# A nanobody on the helix and strand of HisIE: a walk along the interface

## How the starting nanobody sat

The target was the bacterial histidine biosynthesis bifunctional protein HisIE, an enzyme that catalyzes two steps in making histidine. The sequence used here may be one domain of it.

Target, HisIE: MTNYKIDFSKGLVPAILQDNQTKQVLMLGYMNQEAFDKTIEDGVVCFYSRSKQRLWTKGETSGHTQRVKDIHVDCDNDTILIDVIPNGPTCHTGSPKLF

The binder was a nanobody, a single antibody domain that reaches its target mainly through three loops, CDR1, CDR2 and CDR3.

Starting nanobody: QVQLVESGGGLVQTGGSLRLSCAASGRTDSILFLGWFRQAPGKEREFVSSIFWSFGPTFYANSVKGRFTISRDNAKNTVYLQMNSLKAEDTAVYYCAARDRIAPGLREPPTWSYWGQGTQVTVSS

Modelled complex:
């Protein structure tokens, strides 16, 4: 079983959402340890909002949550990549993906 | 196929401690979570604790937070449940379980793919 370590002690860690099927980058968010733990527990992506200083489940109001398929980290363990199965548009009203 | 073998159950007095072990074998590369459920007589199986193996996050039922600690030994493919400050209501059969995916329902028994045979924990006054 593979063992990874993500260090949240130095601040928020960027988390990139990627469509599991198309491999297109959908958006970028940030996580603290609590947001990461909630993402793992719920199986849907939860970010930390610096401006509101709270957890934020992507799509919690609209129902367009991002279901987690798989989680990866980069070589330095300082960026999280999450393969997701989107439940609806990631950007509102058919807007293009962030990238 | 995954096999889970629990050990460490027994009889203990209220306030005492026990440590449960669960050794995983077989096709363990597919396992993402290891955890513990328990079932008291006449009750449904309920979530106790789990660990997301690769990254380490741990999760606890509210009734056991602060008293129980889940940990792992990577070299032995083994998860432990340290149970402190035991109470009569902790009396149950404790089951080790494994889950091979990230999905909603972590605390729900039907979302777990593999189960051990259980080990009895009895807390007496």
């Amino acid at each position: 079983m593979t063992n990874y370590k993500i260090d949240f002690s130095k601040g928020l860690v960027p988390a990139i959402l990627q469509d599991n099927q198309t491999k297109q980058v959908l958006m970028l968010g940030y996580m603290n340890q609590e947001a990461f733990d909630k993402t793992i527990e719920d199986g849907v992506v939860c970010f930390y909002s610096r401006s509101k200083q709270r957890l934020w489940t992507k799509g919690e109001t609209s129902g367009h949550t991002q279901r987690v398929k798989d989680i990866h980290v980069d070589c330095d363990n300082d960026t999280i990549l999450i393969d997701v199965i989107p439940n609806g548009p990631t950007c509102h009203t058919g807007s293009p993906k962030l990238f | 196929q995954v096999q889970l073998v629990e050990s460490g159950g027994g009889l203990v007095q209220t306030g005492g401690s026990l440590r449960l072990s669960c050794a995983a074998s077989g096709r363990t590369d597919s396992i993402l979570f290891l955890g513990w459920f328990r079932q008291a007589p006449g009750k449904e199986r309920e979530f106790v604790s789990s660990i997301f193996w690769s990254f380490g996050p741990t999760f606890y039922a509210n009734s056991v937070k602060g008293r129980f600690t889940i940990s792992r030994d990577n070299a032995k493919n083994t998860v432990y449940l340290q149970m402190n400050s035991l109470k009569a209501e902790d009396t149950a059969v404790y089951y080790c379980a494994a889950r091979d995916r990230i999905a909603p329902g972590l605390r729900e028994p039907p979302t777990w793919s593999y189960w051990g045979q259980g080990t009895q924990v009895t807390v007496s006054s």

Residues are numbered sequentially along each chain. The structures were computed, and every statement about better or worse binding likewise comes from a structure prediction model, not from a laboratory test.

In the starting model, the nanobody lay across a target helix (F36 to D42), a neighboring strand (V68 to V73) and the loop at the target's start (M1 to I6). CDR2 did much of the work. Its F55 touched Y4, I6, F36, I71 and V73 of the target, while F52 packed against I40, P57 against F36 and D37, and F59 against D37, I40 and E41. From CDR1, F33 also met I40. From CDR3, I102 rested on V68 and I71, L106 lay against E41, and R107 formed a salt bridge with E41.

Each variant below was built on the running best, and its mutations were carried forward only if it was predicted to do better.

## The CDR3 edge and the tip of CDR2

We began in CDR3 with A103→T. The binder's A103 was a small side chain at the edge of the interface, just grazing the target's E41, D42 and G43. For the binder carrying A103→T, the association with the target was predicted to be strongly disfavored relative to the running best. The model settled on no dependable placement for T103, so the contacts could not tell us why such a modest change cost so much.

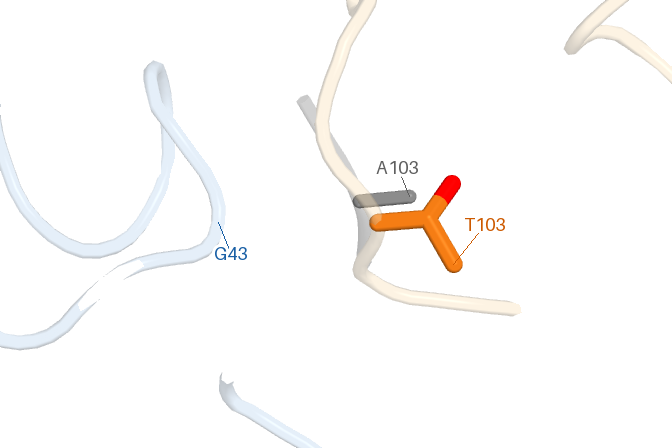
A103→T in close-up, with the old side chain in gray, the new one in orange and the target's G43 in blue. Each close-up shows one of several predicted models, with close polar atoms joined by dashes; the text follows the consensus of the predictions, so the two can differ.

The next variant moved to CDR2 with F52→V/W53→Y. In the running best, F52 packed on the target's I40 and W53 on its M1. The F52→V/W53→Y form of the binder was predicted to grip the target far less tightly. Neither new side chain had a trustworthy position. Valine is smaller than phenylalanine and has no ring, so weaker packing near I40 may have contributed, but the pair could not be separated.

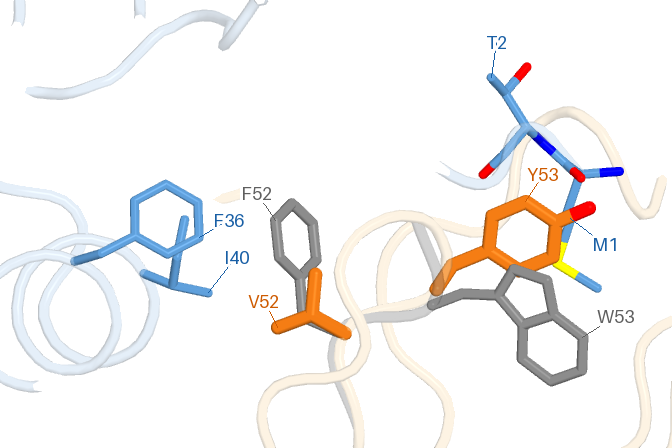
F52→V/W53→Y, with the variant laid onto the earlier design's pose, near the target's M1, T2, F36 and I40.

Then came S54→K/D100→E/P104→V. S54, in CDR2, hydrogen-bonded through its side chain to the backbone of the target's T2, shared a backbone-to-backbone hydrogen bond with Y4, and packed on Y4. In CDR3, D100 had no steady partner and P104 only skimmed D42 and G43. Binding of the target by this binder after the three mutations was predicted to deteriorate, plainly though not drastically. No reliable new contacts emerged. Losing serine's small polar side chain may have mattered, but three changes at once left the cause open.

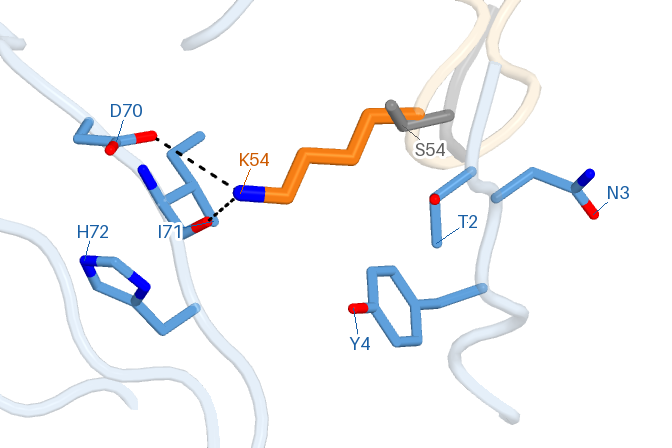
S54→K in close-up, with the target's T2, N3, Y4, D70, I71 and H72.

## The CDR2 phenylalanines and their neighbors

With F52→S/F55→I, both of these CDR2 phenylalanines changed together. F52 had its contact with the target's I40, and F55 its broad set: Y4, I6, F36, I71 and V73. For binding to the target, F52→S/F55→I was predicted to be harmful, by a wide margin. The replacements could not be placed with confidence. Both were smaller and lacked an aromatic ring, so lost hydrophobic packing was a reasonable suspicion.

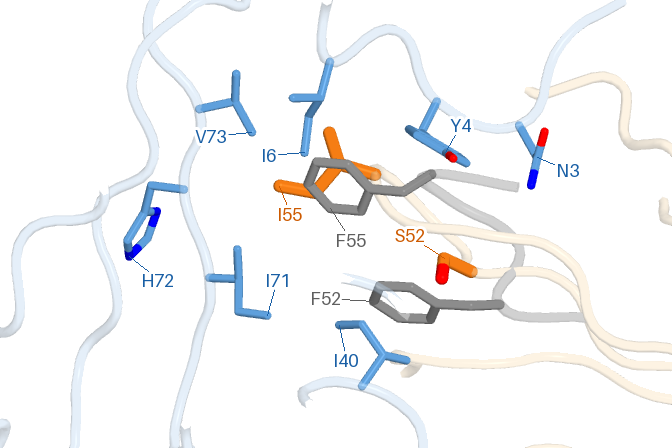
F52→S/F55→I in close-up, with the target's N3, Y4, I6, I40, I71, H72 and V73.

The following variant isolated one of those positions with F52→I. The old phenylalanine packed on the target's I40; isoleucine is also greasy, but it is branched and has no ring. F52→I on the target: a probable impairment, and a large one, according to the prediction. I52 had no well-defined pose. Since this mutation stood alone, the predicted loss belonged to it, and the missing ring was the likeliest explanation.

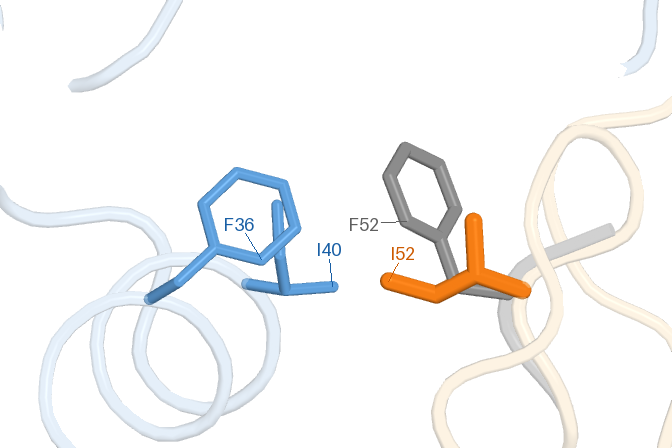
F52→I, with the variant laid onto the earlier design's pose, beside the target's F36 and I40.

Leucine was tried at the same position in L34→V/F52→L. L34, in CDR1, made only slight contact with the target's M1, while F52 again packed on I40. For the binder carrying L34→V/F52→L, the association with the target was predicted to be heavily disfavored relative to the running best. Once more the new contacts were too uncertain to read. Leucine also lacks the ring, which fitted the earlier result, although L34→V may have added to the loss.

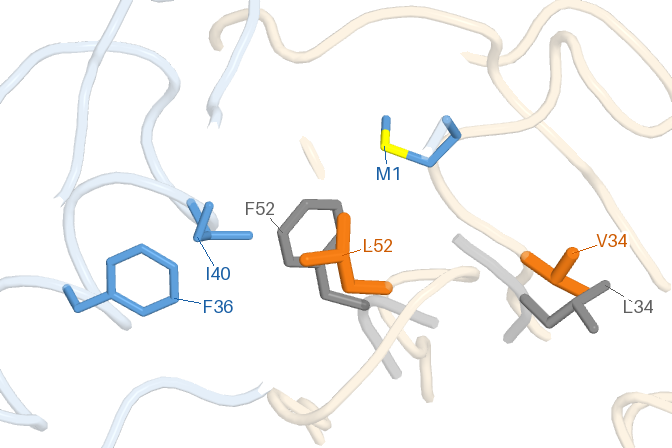
L34→V/F52→L in close-up, with the target's M1, F36 and I40.

Next, F55→W kept an aromatic side chain but made it larger. The phenylalanine it replaced touched the target's Y4, I6, F36, I71 and V73. The F55→W form of the binder was predicted to grip the target far less tightly. The model found no convincing home for W55. Tryptophan's extra bulk may have suited this crowded neighborhood poorly, so being aromatic was evidently not enough here.

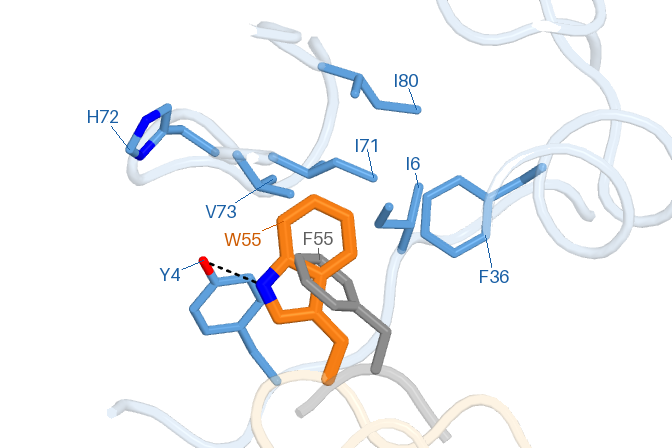
F55→W in close-up, with the target's Y4, I6, F36, I71, H72, V73 and I80.

F33→A/L106→F joined a CDR1 change to a CDR3 change. F33 packed on the target's I40 and L106 on its E41. The first mutation removed most of a side chain; the second added a ring. Binding of the target by this binder after F33→A/L106→F was predicted to deteriorate severely. Neither residue's new surroundings were resolved. Alanine is too small to replace much of phenylalanine's packing, a plausible part of the loss, but L106→F could not be cleared.

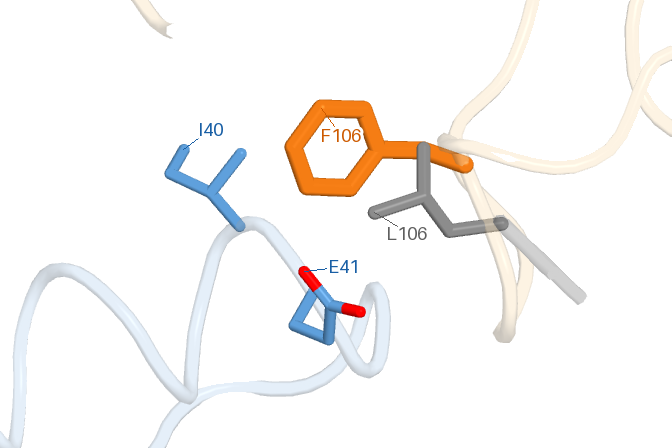
L106→F in close-up, with the target's I40 and E41.

The broadest CDR2 change was F52→D/F55→M/P57→K. It affected the I40 contact of F52, the five-residue contact of F55, and P57's packing on the target's F36 and D37. For binding to the target, the trio was predicted to be harmful, again by a wide margin. No new contact could be trusted. Putting a charged aspartate where a phenylalanine had met greasy I40 was one likely problem among three simultaneous changes.

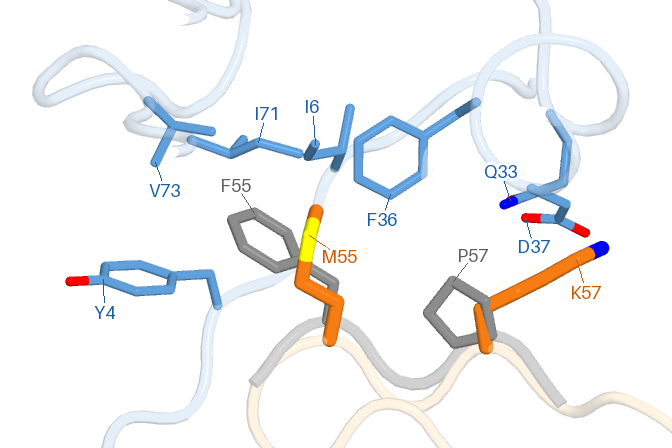
F52→D/F55→M/P57→K, with the variant laid onto the earlier design's pose, showing F55→M and P57→K near the target's Y4, I6, Q33, F36, D37, I71 and V73.

## The polar rim, position 57 and the CDR3 side

Now S54→K and A103→T returned, joined by a CDR1 mutation, as L32→Q/S54→K/A103→T. L32 had no steady target partner. S54 held its hydrogen bonds with the target's T2 and Y4, and A103 grazed E41, D42 and G43. L32→Q/S54→K/A103→T on the target: a probable wash, by prediction, so the running best stayed put.

This time the contacts were readable. K54 formed a salt bridge with D70, hydrogen-bonded to the backbone of I71 and still packed on Y4. Q32 came lightly against D70, and T103 kept A103's faint contacts. The new charge pairing may have offset what serine's bonds had supplied.

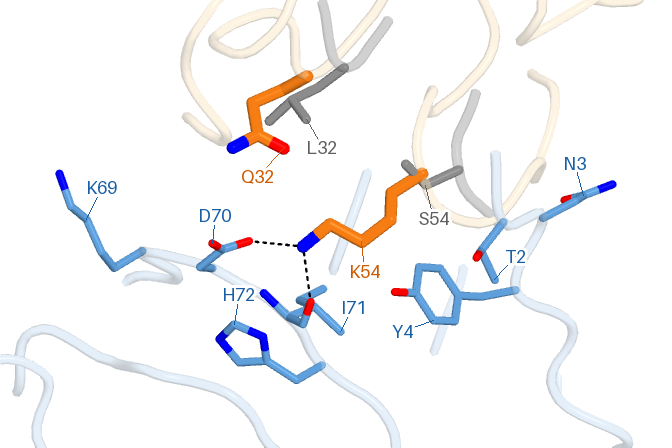
L32→Q/S54→K in close-up, with the target's T2, N3, Y4, K69, D70, I71 and H72.

P57→T came next, on its own. P57, in CDR2, packed on the target's F36 and D37. For the binder carrying P57→T, the association with the target was predicted to be favored over the running best, and T57 was carried forward. T57 still packed on D37 but no longer on F36, and S54's side chain lost its hydrogen bond to the backbone of T2. With fewer contacts listed, the predicted gain was not explained by the interface we could see.

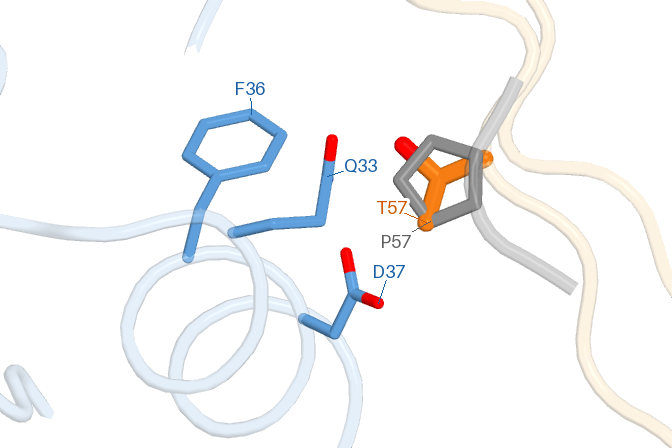
P57→T in close-up, with the target's Q33, F36 and D37.

On that new background came F52→L/A103→T. F52 packed on the target's I40, and A103 lightly touched E41, D42, G43 and R67. The F52→L/A103→T form of the binder was predicted to grip the target far less tightly. L52 still reached I40, and T103 lost only the faint touch on R67. The contact list therefore understated the predicted damage; the loss of the aromatic ring at 52 remained a fair suspect.

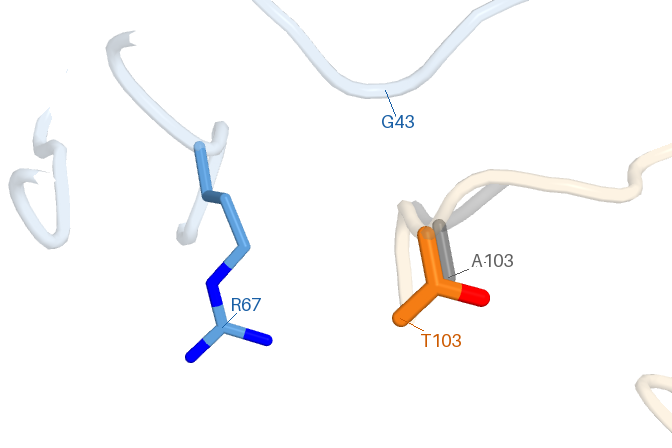
A103→T in close-up, with the target's G43 and R67.

L106→Y then tested CDR3 alone. L106 packed on the target's E41. Binding of the target by this binder after L106→Y was predicted to deteriorate sharply. Y106 gained a hydrogen bond to E41 and kept packing on it, and F52 added a contact with I71. Yet R107 lost its salt bridge with E41, and F59 lost its packing on D37. The larger, polar tyrosine may have disturbed these neighbors, making its own new bond a poor bargain.

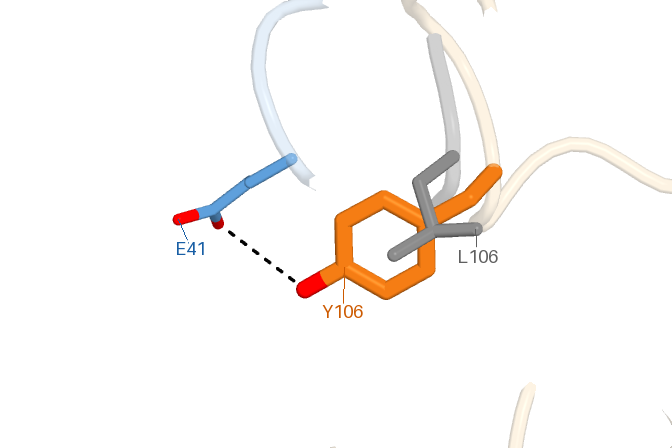
L106→Y in close-up, with the target's E41.

## From position 57 across to the V68–V73 strand

T57→V/I102→F changed both ends of this stretch. T57, in CDR2, packed on the target's D37; I102, in CDR3, packed on V68 and I71. For binding to the target, T57→V/I102→F was predicted to be beneficial, and both mutations were carried forward. V57 met F36, D37 and I40. F102 reached I40, V68, K69, D70 and I71, while F52 also gained I71. More hydrophobic contact likely helped, but the pair did not reveal which mutation mattered more.

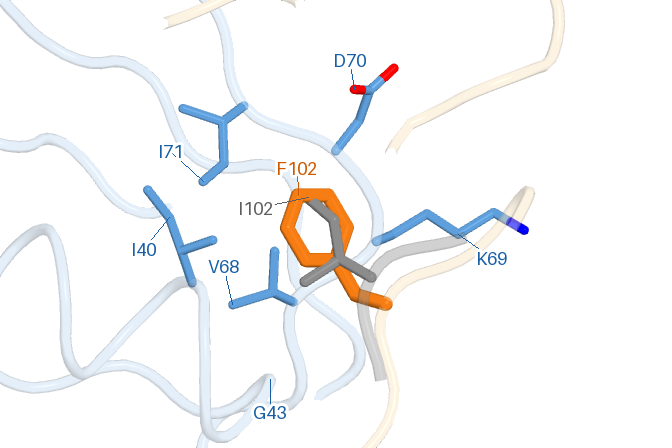
I102→F in close-up, with the target's I40, G43, V68, K69, D70 and I71.

The next variant carried T28→V/P104→L/L106→I. T28, in CDR1, barely met the target's M1, P104 in CDR3 barely met D42, and L106 packed on E41. T28→V/P104→L/L106→I on the target: a probable impairment, predicted to be plain in size. All three replacements kept the same listed partners, so the contacts did not explain the loss or point to a culprit.

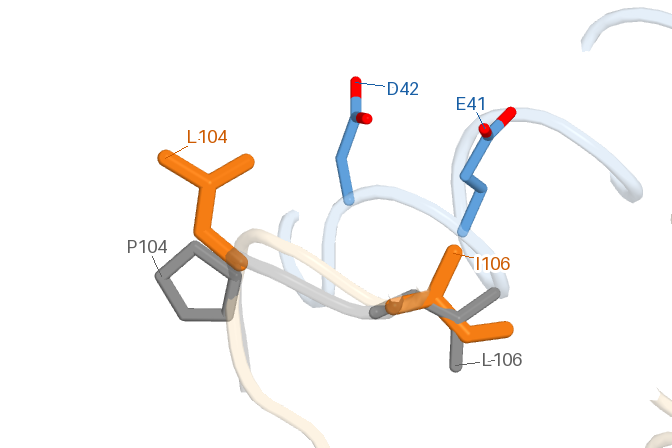
P104→L/L106→I in close-up, with the target's E41 and D42.

I31→T/L32→K/F102→I followed. In CDR1, I31 barely touched the target's M1 and L32 had no steady partner. In CDR3, F102 packed on I40, V68, K69, D70 and I71; its replacement restored the starting isoleucine. For the binder carrying I31→T/L32→K/F102→I, the association with the target was predicted to be favored over the running best, and all three mutations were kept.

K32 formed a salt bridge with D70, and F55 gained packing on H72. I102 retained V68, D70 and I71, while T31 had no steady contact. The pairing of opposite charges at K32 and D70 was a likely contributor, though the trio did not isolate it.

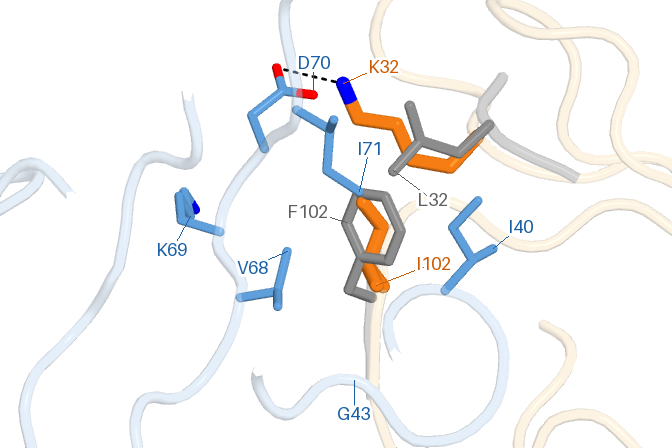
L32→K/F102→I in close-up, with the target's I40, G43, V68, K69, D70 and I71.

## The design that came out on top

That last variant was the overall best, predicted to bind far better than the starting nanobody. It differed from the start by I31→T, L32→K and P57→V, with I102 back to its original identity.

Final nanobody: QVQLVESGGGLVQTGGSLRLSCAASGRTDSTKFLGWFRQAPGKEREFVSSIFWSFGVTFYANSVKGRFTISRDNAKNTVYLQMNSLKAEDTAVYYCAARDRIAPGLREPPTWSYWGQGTQVTVSS

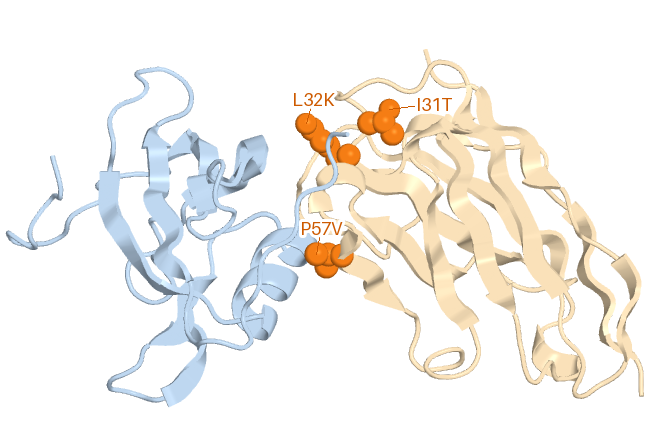
The whole final complex, with the target in pale blue, the binder in pale orange and the side chains that differ from the start as orange spheres.

## What this target wants from a binder

The predictions favored an aromatic, hydrophobic center in CDR2. At binder position 52, phenylalanine faced the target's I40. Isoleucine alone was predicted to be much worse, and every combination containing valine, serine, leucine or aspartate there also fell far behind. At 55, phenylalanine served the surface formed by Y4, I6, F36, I71 and V73. Tryptophan alone was predicted to lose heavily, and so were combinations with isoleucine or methionine, so both ring and size seemed to matter.

Position 57 was more adaptable. Threonine alone was favored over proline, and valine fared well alongside I102→F, offering packing on F36, D37 and I40. Lysine appeared only in a failing trio, so its own effect was unknown. At 102, isoleucine and phenylalanine each featured in a favored combination; a hydrophobic side chain against V68 and I71 looked sensible, without a clear choice between them.

Near the target's acidic D70, a positive charge at binder position 32 looked promising, though its benefit was never isolated. Lysine at 54 also reached D70, but its combinations came out worse or merely level. Near E41, the predictions favored keeping L106 beside R107: tyrosine alone was strongly disfavored, and the combinations with phenylalanine or isoleucine also lost ground.

A103 deserved caution as well. Threonine alone was predicted to be very costly, yet one combination containing it broke even. F33 probably belonged with the hydrophobic center against I40, but its only replacement came with a second change. The broad lesson from the predictions was to preserve the fitted phenylalanines, match charge to charge at the rim, and not assume that an extra contact brings a better predicted grip.